The target was a TfoX N-terminal domain-containing protein from Aurantimonas.

Target sequence: MDEDFLRELFASVPGFRIRRMFGEQGIYAGDRILALVVDGELYLKSDTETDAIYEAEGLRNWHYARTGRSPVRMPYYRMPDAAFDDPDEAERWIALADGASRRAARTKGAAKPKGEPKRPRWGTQTPKA

Starting nanobody (VHH) sequence, numbered sequentially along the chain: QVQLQESGGGLVQPGGSLRLSCAASGFTFGDGWMSWVRQAPGEGREWVSSIIYDGSSIYYADSVKGRFTIARDNVKNTLYLLMDSLKSDDTAVYYCARLDLDTGKISWGQGTQVTVSS

In silico complex, binder last:
């Protein structure tokens, strides 16, 4: 997928970069993955909090077949086609992916943020406990 | 903690064969996106081959397709790269890498040198 197009699409992402190391494109905010381009299709990072949002829109989950077993469903869903031509929609869906990416980093990361966290660009509010 | 250690590199003549191994620990071996990536002197890193999950999806760069074979052994937790019909352009340090699809974190081995020279 064209890199200038991806840069415009992800313009709201601080520390945006593309990594090419699997024959495909990985899209990052700093060190956290937000999206993958696989076979020319853009998939956004998801998790158990956001899976249902993608499913409700009928968006395709990225999955691999396994011989004699159920497919392996990856935590990625196709970006909606409407978002490619609508910057406000793109920002909304990318914010969902960024939220899922941040949750994954907290769950698996041994390194917690030291001091105050950097100001996030996405508009997802954290409920007050 | 993910740890990857390559072995099996060496000096080989053009047209020869070599098998690289990558011993893996610190994760369930069959549930990641694992890759071989090489770096020739003065060059950037070049993706060579990938195997995803339990081996149902295997990918090769065009430059190695038909000559290289990626394989894995889930009992030994070892990834392999079988290299045939080696050319001087295959001379590089070969790295084993794992992508954690949930975090996007990439773990690298230390690399093993492959030199194809007469």
């Amino acid at each position: 997928m064209d890199e200038d197009f991806l840069r415009e699409l992800f313009a709201s992402v601080p520390g945006f970069r593309i990594r090419r190391m699997f024959g495909e494109q990985g899209i990052y905010a700093g060190d956290r993955i937000l999206a993958l381009v696989v076979d020319g299709e853009l998939y956004l990072k998801s998790d158990t909090e956001t899976d249902a949002i993608y499913e409700a829109e009928g968006l395709r989950n990225w999955h691999y077949a396994r011989t004699g077993r159920s497919p392996v469903r990856m935590p990625y869903y196709r970006m909606p086609d409407a978002a490619f031509d609508d910057p406000d929609e793109a920002e909304r869906w990318i914010a969902l992916a960024d939220g899922a990416s941040r949750r994954a980093a907290r769950t698996k990361g041994a390194a917690k943020p030291k001091g105050e966290p950097k100001r996030p660009r996405w508009g997802t509010q954290t409920p007050k406990a | 903690q993910v740890q990857l250690q390559e072995s099996g590199g060496g000096l080989v003549q053009p047209g020869g064969s070599l098998r690289l191994s990558c011993a893996a620990s610190g994760f369930t071996f069959g549930d990641g996106w694992m890759s071989w990536v090489r770096q020739a002197p003065g060059e950037g890193r070049e993706w060579v081959s990938s195997i995803i999950y339990d081996g149902s999806s295997i990918y090769y760069a065009d430059s190695v397709k038909g000559r290289f074979t990626i394989a894995r052994d889930n009992v030994k937790n070892t990834l392999y790269l079988l290299m045939d019909s080696l050319k001087s352009d295959d001379t590089a340090v070969y790295y084993c890498a794992r992508l954690d699809l949930d975090t996007g974190k990439i773990s690298w081995g230390q690399g093993t040198q492959v030199t194809v020279s007469s």

All structures and binding outcomes described here were computed rather than measured.

In the first round, an edit of G to E at position 55, in the binder's CDR2, was predicted to improve binding. Neither the glycine nor the glutamate made steady contact with the target, and binder L101 lost its packing against target Y76, so the contacts did not explain the gain. The variant became the parent, the design on which further edits were made.

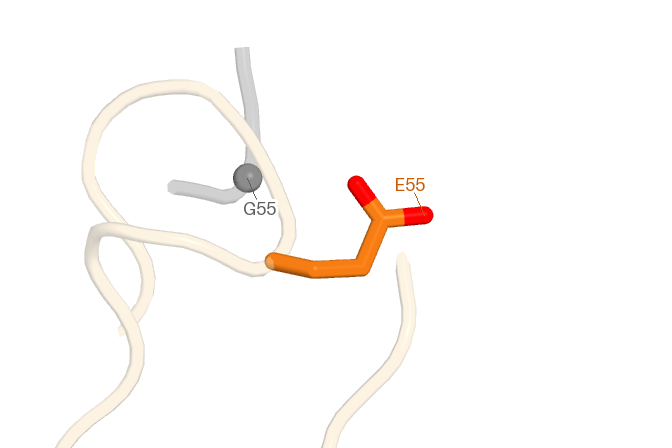
G to E at position 55, with the old side chain gray and the new one orange; target residues, blue in close-ups, were too distant to be drawn. Only one of the repeated predictions is pictured each time, with dashes for its possible hydrogen bonds; the text follows the consensus of the predictions, so the two can differ.

The prediction for S to L at position 35, in CDR1, was weaker binding. The serine had only grazed target F22, whereas the leucine packed against it and the binder shifted its pose. A hydrophobic side chain suits a phenyl ring, but leucine may have been too large for the available space. The parent was kept.

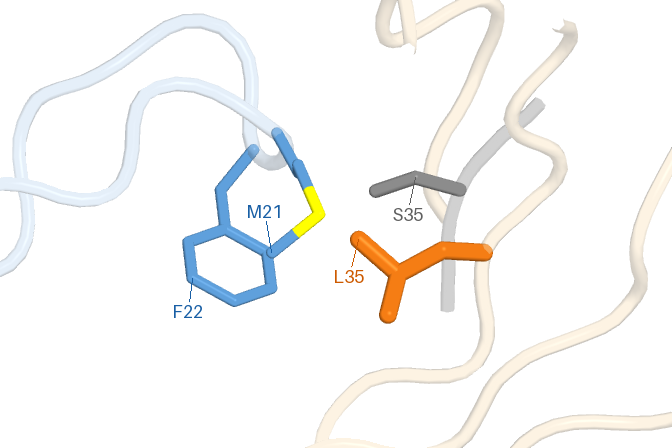
S to L at position 35, with target M21 and F22.

With L to Y at position 101, in CDR3, the binder was expected to bind worse. Like the leucine, the tyrosine packed against target W62 and M74 and made a backbone hydrogen bond to target Y76. The pose moved, however, parting binder I52 from target W62 and binder Y53 from target M74. The larger ring was perhaps accommodated at the expense of CDR2, and the edit was dropped.

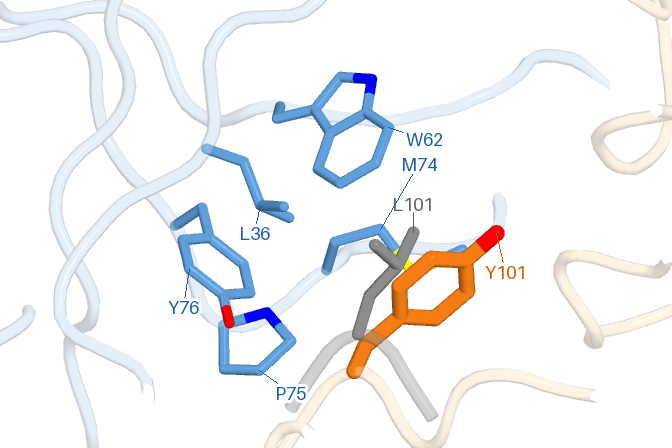
L to Y at position 101, with target W62, M74 and Y76, the old binder laid onto the new pose.

Had L to V at position 101 and T to Y at position 103 been made together in CDR3, binding would, by prediction, have been severely compromised. The valine kept its contacts with target W62 and the hydrogen bond to target Y76, and traded packing on M74 for L36, P75 and Y76. The tyrosine lay against target K108, as the threonine had, and also reached the helical A104. Meanwhile the pose shifted, binder D100 lost its salt bridge to target K108, and binder K105 came near that same positive charge. Poorer electrostatics may have outweighed the added packing, although neither edit could be blamed alone. Both were discarded.

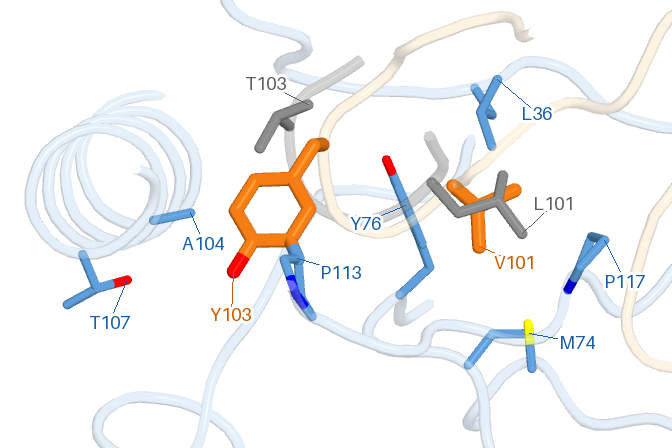
L to V at position 101 and T to Y at position 103, with target L36, M74, Y76 and A104.

The next round paired L to V at position 99 with D to T at position 100, and the expectation was much weaker binding. In the parent's CDR3, L99 had rested on target M21 and F22 while D100 paired with target K108. The variant could not be placed reliably on the target, so its contacts were unknown. Shortening a hydrophobic side chain and removing a charge could each have contributed. The parent stood.

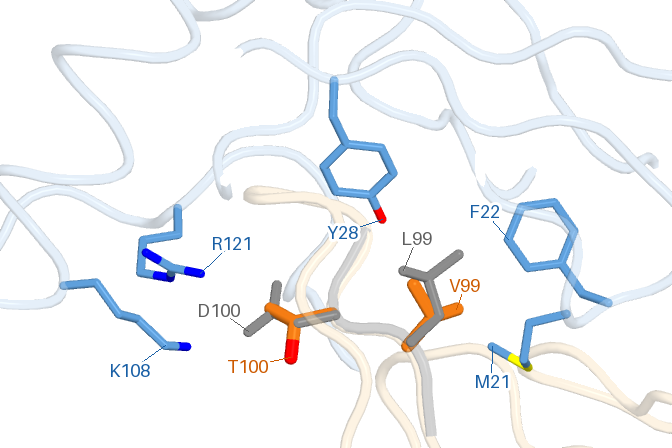
L to V at position 99 and D to T at position 100, laid onto the parent's pose, with target M21, F22 and K108.

With Y to P at position 53 in CDR2 and D to F at position 102 in CDR3, the binder was predicted to bind less well. Proline met target Y64 in place of the tyrosine's partners, V72 and M74. Phenylalanine packed against target M74 and P75, but offered target K45 only a backbone hydrogen bond where aspartate had formed a salt bridge. The pose changed, and the bridge from binder D100 to target K108 also disappeared. Hydrophobic contact seemed a poor substitute for these charge pairs, though the proline may have shared responsibility. Neither edit was retained.

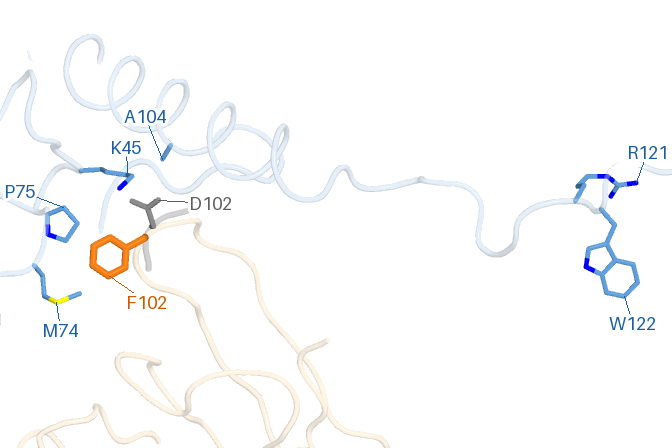
D to F at position 102, with target K45, M74 and P75.

Made alone, L to I at position 99 would probably have compromised binding, according to the prediction. Isoleucine preserved the packing against target M21 and F22, yet neighbouring binder D100 lost its salt bridge to target K108. Isoleucine, like the valine tried earlier, branches close to the backbone, which may have disturbed the loop that presented the aspartate. Leucine was kept.

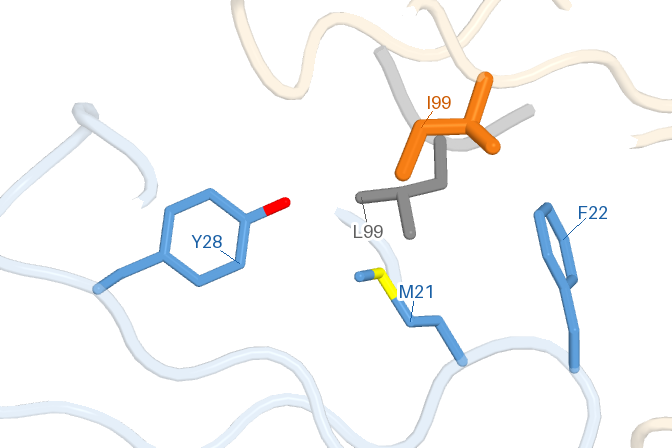
L to I at position 99, with target M21, F22 and Y28.

The computed result for Y to L at position 53 was essentially unchanged binding. Leucine maintained the tyrosine's contacts with target V72 and M74 and added target Y64. An aromatic ring therefore seemed unnecessary against these target loops, but the extra contact brought no evident benefit, and the parent remained.

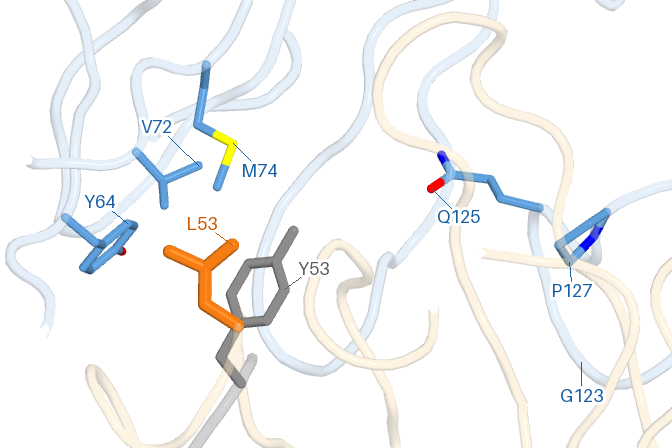
Y to L at position 53, with target Y64, V72 and M74.

With S to A at position 35 and Y to Q at position 53, the binder was expected to bind better. Alanine packed against target F22, which serine had scarcely reached. Glutamine retained target V72 and exchanged M74 for Y64, while binder S56 gained a hydrogen bond to the backbone of target A65. Alanine plausibly supplied a nonpolar surface without the bulk of leucine, but its contribution could not be separated from the glutamine's. Both edits entered the new parent.

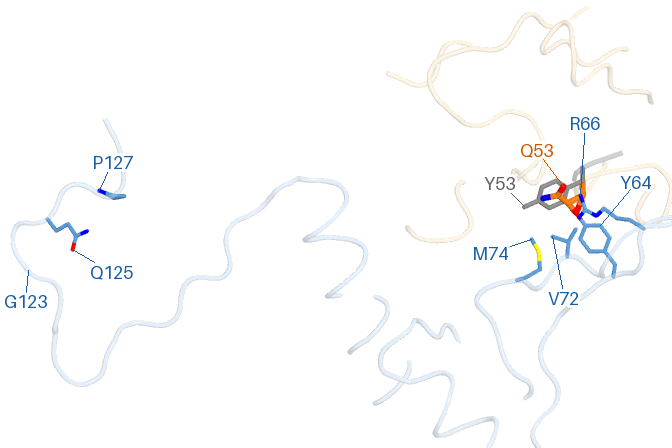
Y to Q at position 53, with target Y64, R66, V72 and M74.

Had W to V at position 33 in CDR1 been combined with A to M at position 97 in CDR3, modelled binding would have suffered. The tryptophan had spanned target F22, E24, L36, V38 and W62, of which valine reached only F22. Alanine had also touched target F22, whereas methionine found no steady partner. In the shifted pose, binder I106 moved from target F22 to R19, and binder S56 lost its hydrogen bond. Removal of the broad indole surface was a likely cause, although methionine may also have fitted poorly. The pair was set aside.

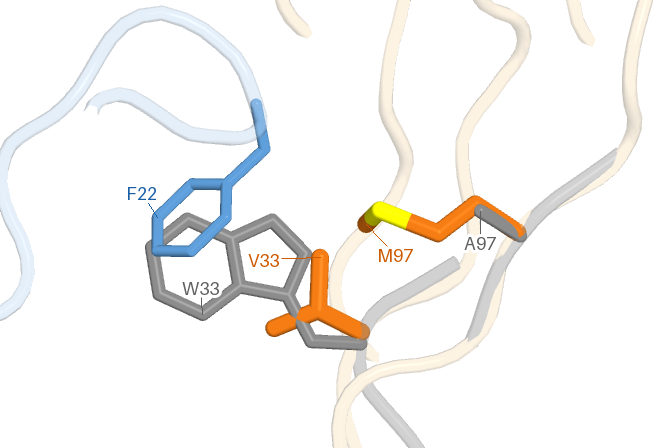
W to V at position 33 and A to M at position 97, with target F22, the old binder laid onto the new pose.

For I to V at position 52 in CDR2 together with L to Y at position 101, the prediction was a large loss of binding. Valine held target Y64 but no longer reached W62. Tyrosine kept target W62, M74 and the backbone hydrogen bond to Y76, but lacked the packing on Y76 that leucine showed in this parent. Binder S56 again lost its hydrogen bond, and a new salt bridge from binder D102 to target K108 evidently did not compensate. The tyrosine had been unfavourable alone in an earlier parent, so the shorter valine may have compounded its cost. Neither was carried forward.

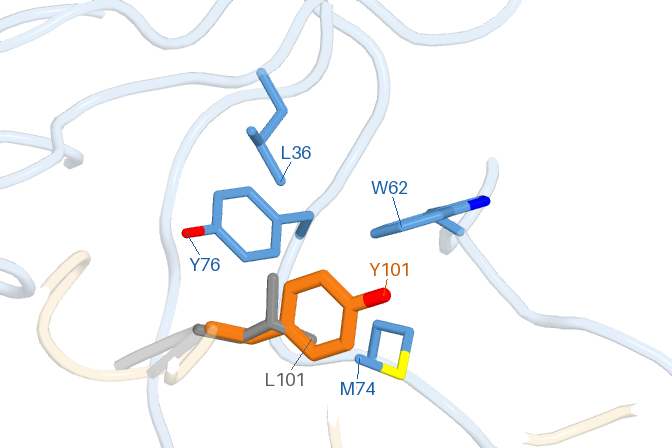
L to Y at position 101, with target L36, W62, M74 and Y76.

With S to G at position 57, in CDR2, the binder was predicted to bind more strongly. Both residues merely brushed target Y64, but binder E55 now packed against target R66 and hydrogen-bonded to the backbone of target T67. The flexibility of glycine may have let CDR2 settle against this target loop. The variant became the parent.

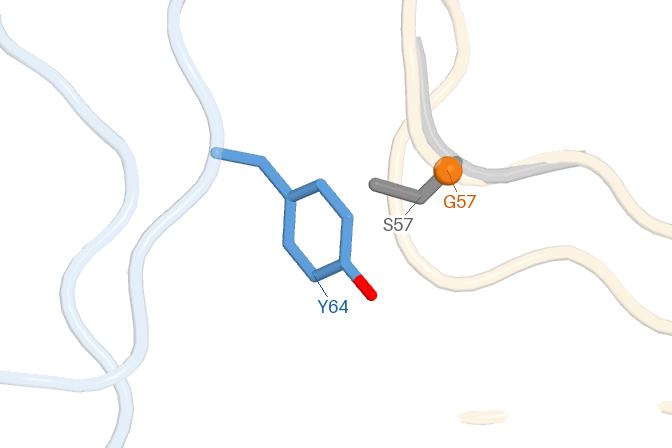
S to G at position 57, with target Y64.

Introducing Q to P at position 53 and E to G at position 55 would, by prediction, have greatly impaired binding. Glutamine had lain against target Y64, R66 and V72, while proline met only M74. Glycine gave up the glutamate's packing on target R66 and T67 and its hydrogen bonds to T67. The pose shifted, and binder D54 formed a salt bridge with target R66, apparently without making good the loss. Proline had appeared in an unfavourable pair before, and glycine reversed the first round's edit, so either could have contributed. The parent was retained.

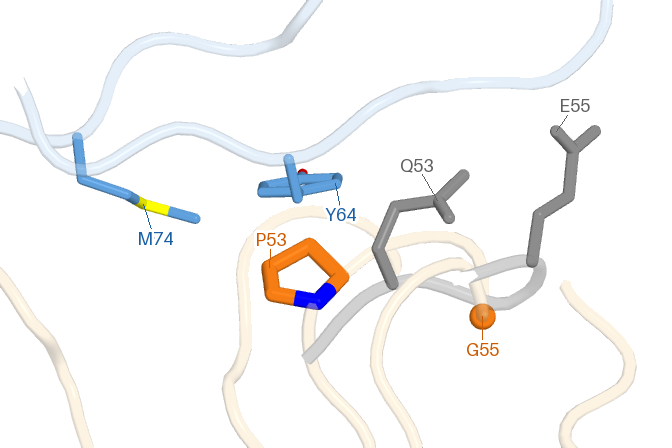
Q to P at position 53 and E to G at position 55, with target Y64 and M74, the old binder laid onto the new pose.

The expectation for S to I at position 56, also in CDR2, was that binding would stay about the same. The serine's hydrogen bond to the backbone of target A65 gave way to packing against target Y64, R66 and V72. As the pose moved, binder D31 and L101 reached target W122, but binder Q53 left target Y64 and R66, and binder S50 lost its hydrogen bond to the backbone of target F22. Gains and losses seemed to cancel, and the edit was not adopted.

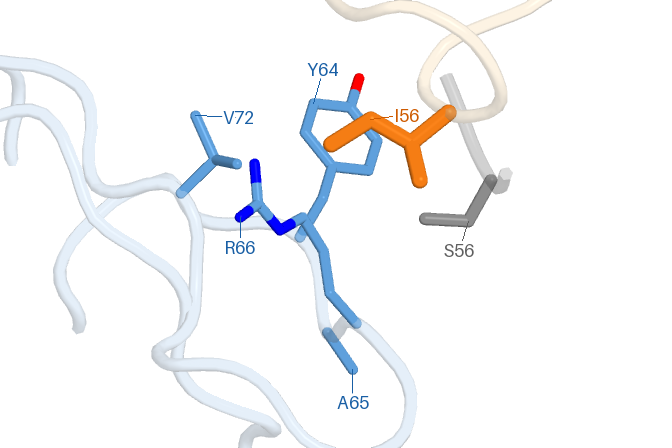
S to I at position 56, with target Y64, A65, R66 and V72, the old binder laid onto the new pose.

With G to D at position 104, in CDR3, the binder was predicted to bind far worse. Glycine had made a backbone hydrogen bond to target Y28, and no dependable pose emerged for the aspartate variant. That close approach may have left no room for a charged side chain, or required a backbone conformation that favours glycine. The edit was rejected.

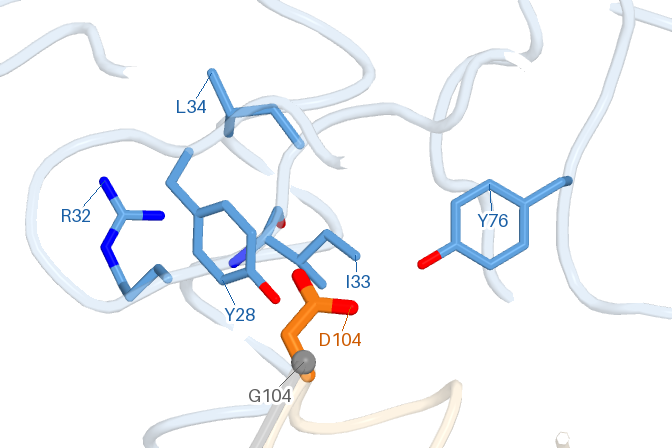
G to D at position 104, laid onto the parent's pose, with target Y28, R32, I33 and Y76.

The best design overall carried S to A at position 35, Y to Q at position 53, G to E at position 55 and S to G at position 57. It was predicted to bind far better than the starting design, with a confidently modelled interface.

Final sequence: QVQLQESGGGLVQPGGSLRLSCAASGFTFGDGWMAWVRQAPGEGREWVSSIIQDESGIYYADSVKGRFTIARDNVKNTLYLLMDSLKSDDTAVYYCARLDLDTGKISWGQGTQVTVSS

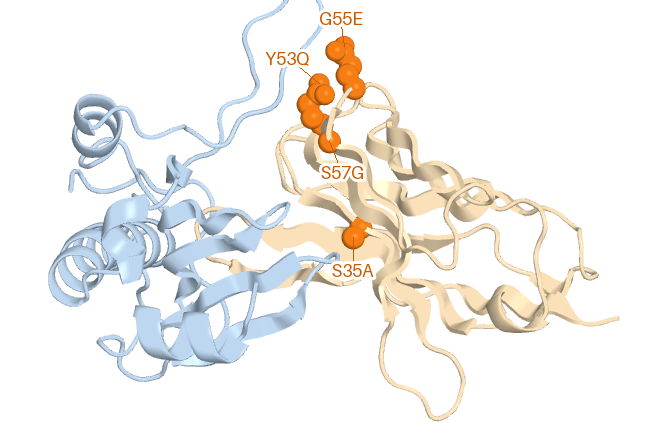
The final complex, with the target pale blue, the binder pale orange and the side chains that differ from the start as orange spheres.

Taken together, the predictions favoured a binder that enclosed target F22 in closely fitted hydrophobic side chains: tryptophans at positions 33 and 47, small alanines at 35 and 97, leucine at 99 and isoleucine at 106. Around target W62 they favoured the aliphatic I52 and L101. In CDR3 they preferred aspartates at 100 and 102, facing target K108 and K45, and glycine at 104, whose backbone bonded to target Y28. Along the target loop from Y64 to T67, they favoured a polar CDR2 with Q53, E55 and a flexible G57, while position 56 tolerated either serine or isoleucine.

The predictions argued against leucine at binder position 35, tyrosine at 101, branching near the backbone at 99 and aspartate at 104. Less certainly, because these came in paired edits, they disfavoured proline at 53, smaller residues at 33 and 52, and removal of either CDR3 aspartate. Added packing did not by itself improve predicted binding, particularly when it displaced the binder or cost a salt bridge.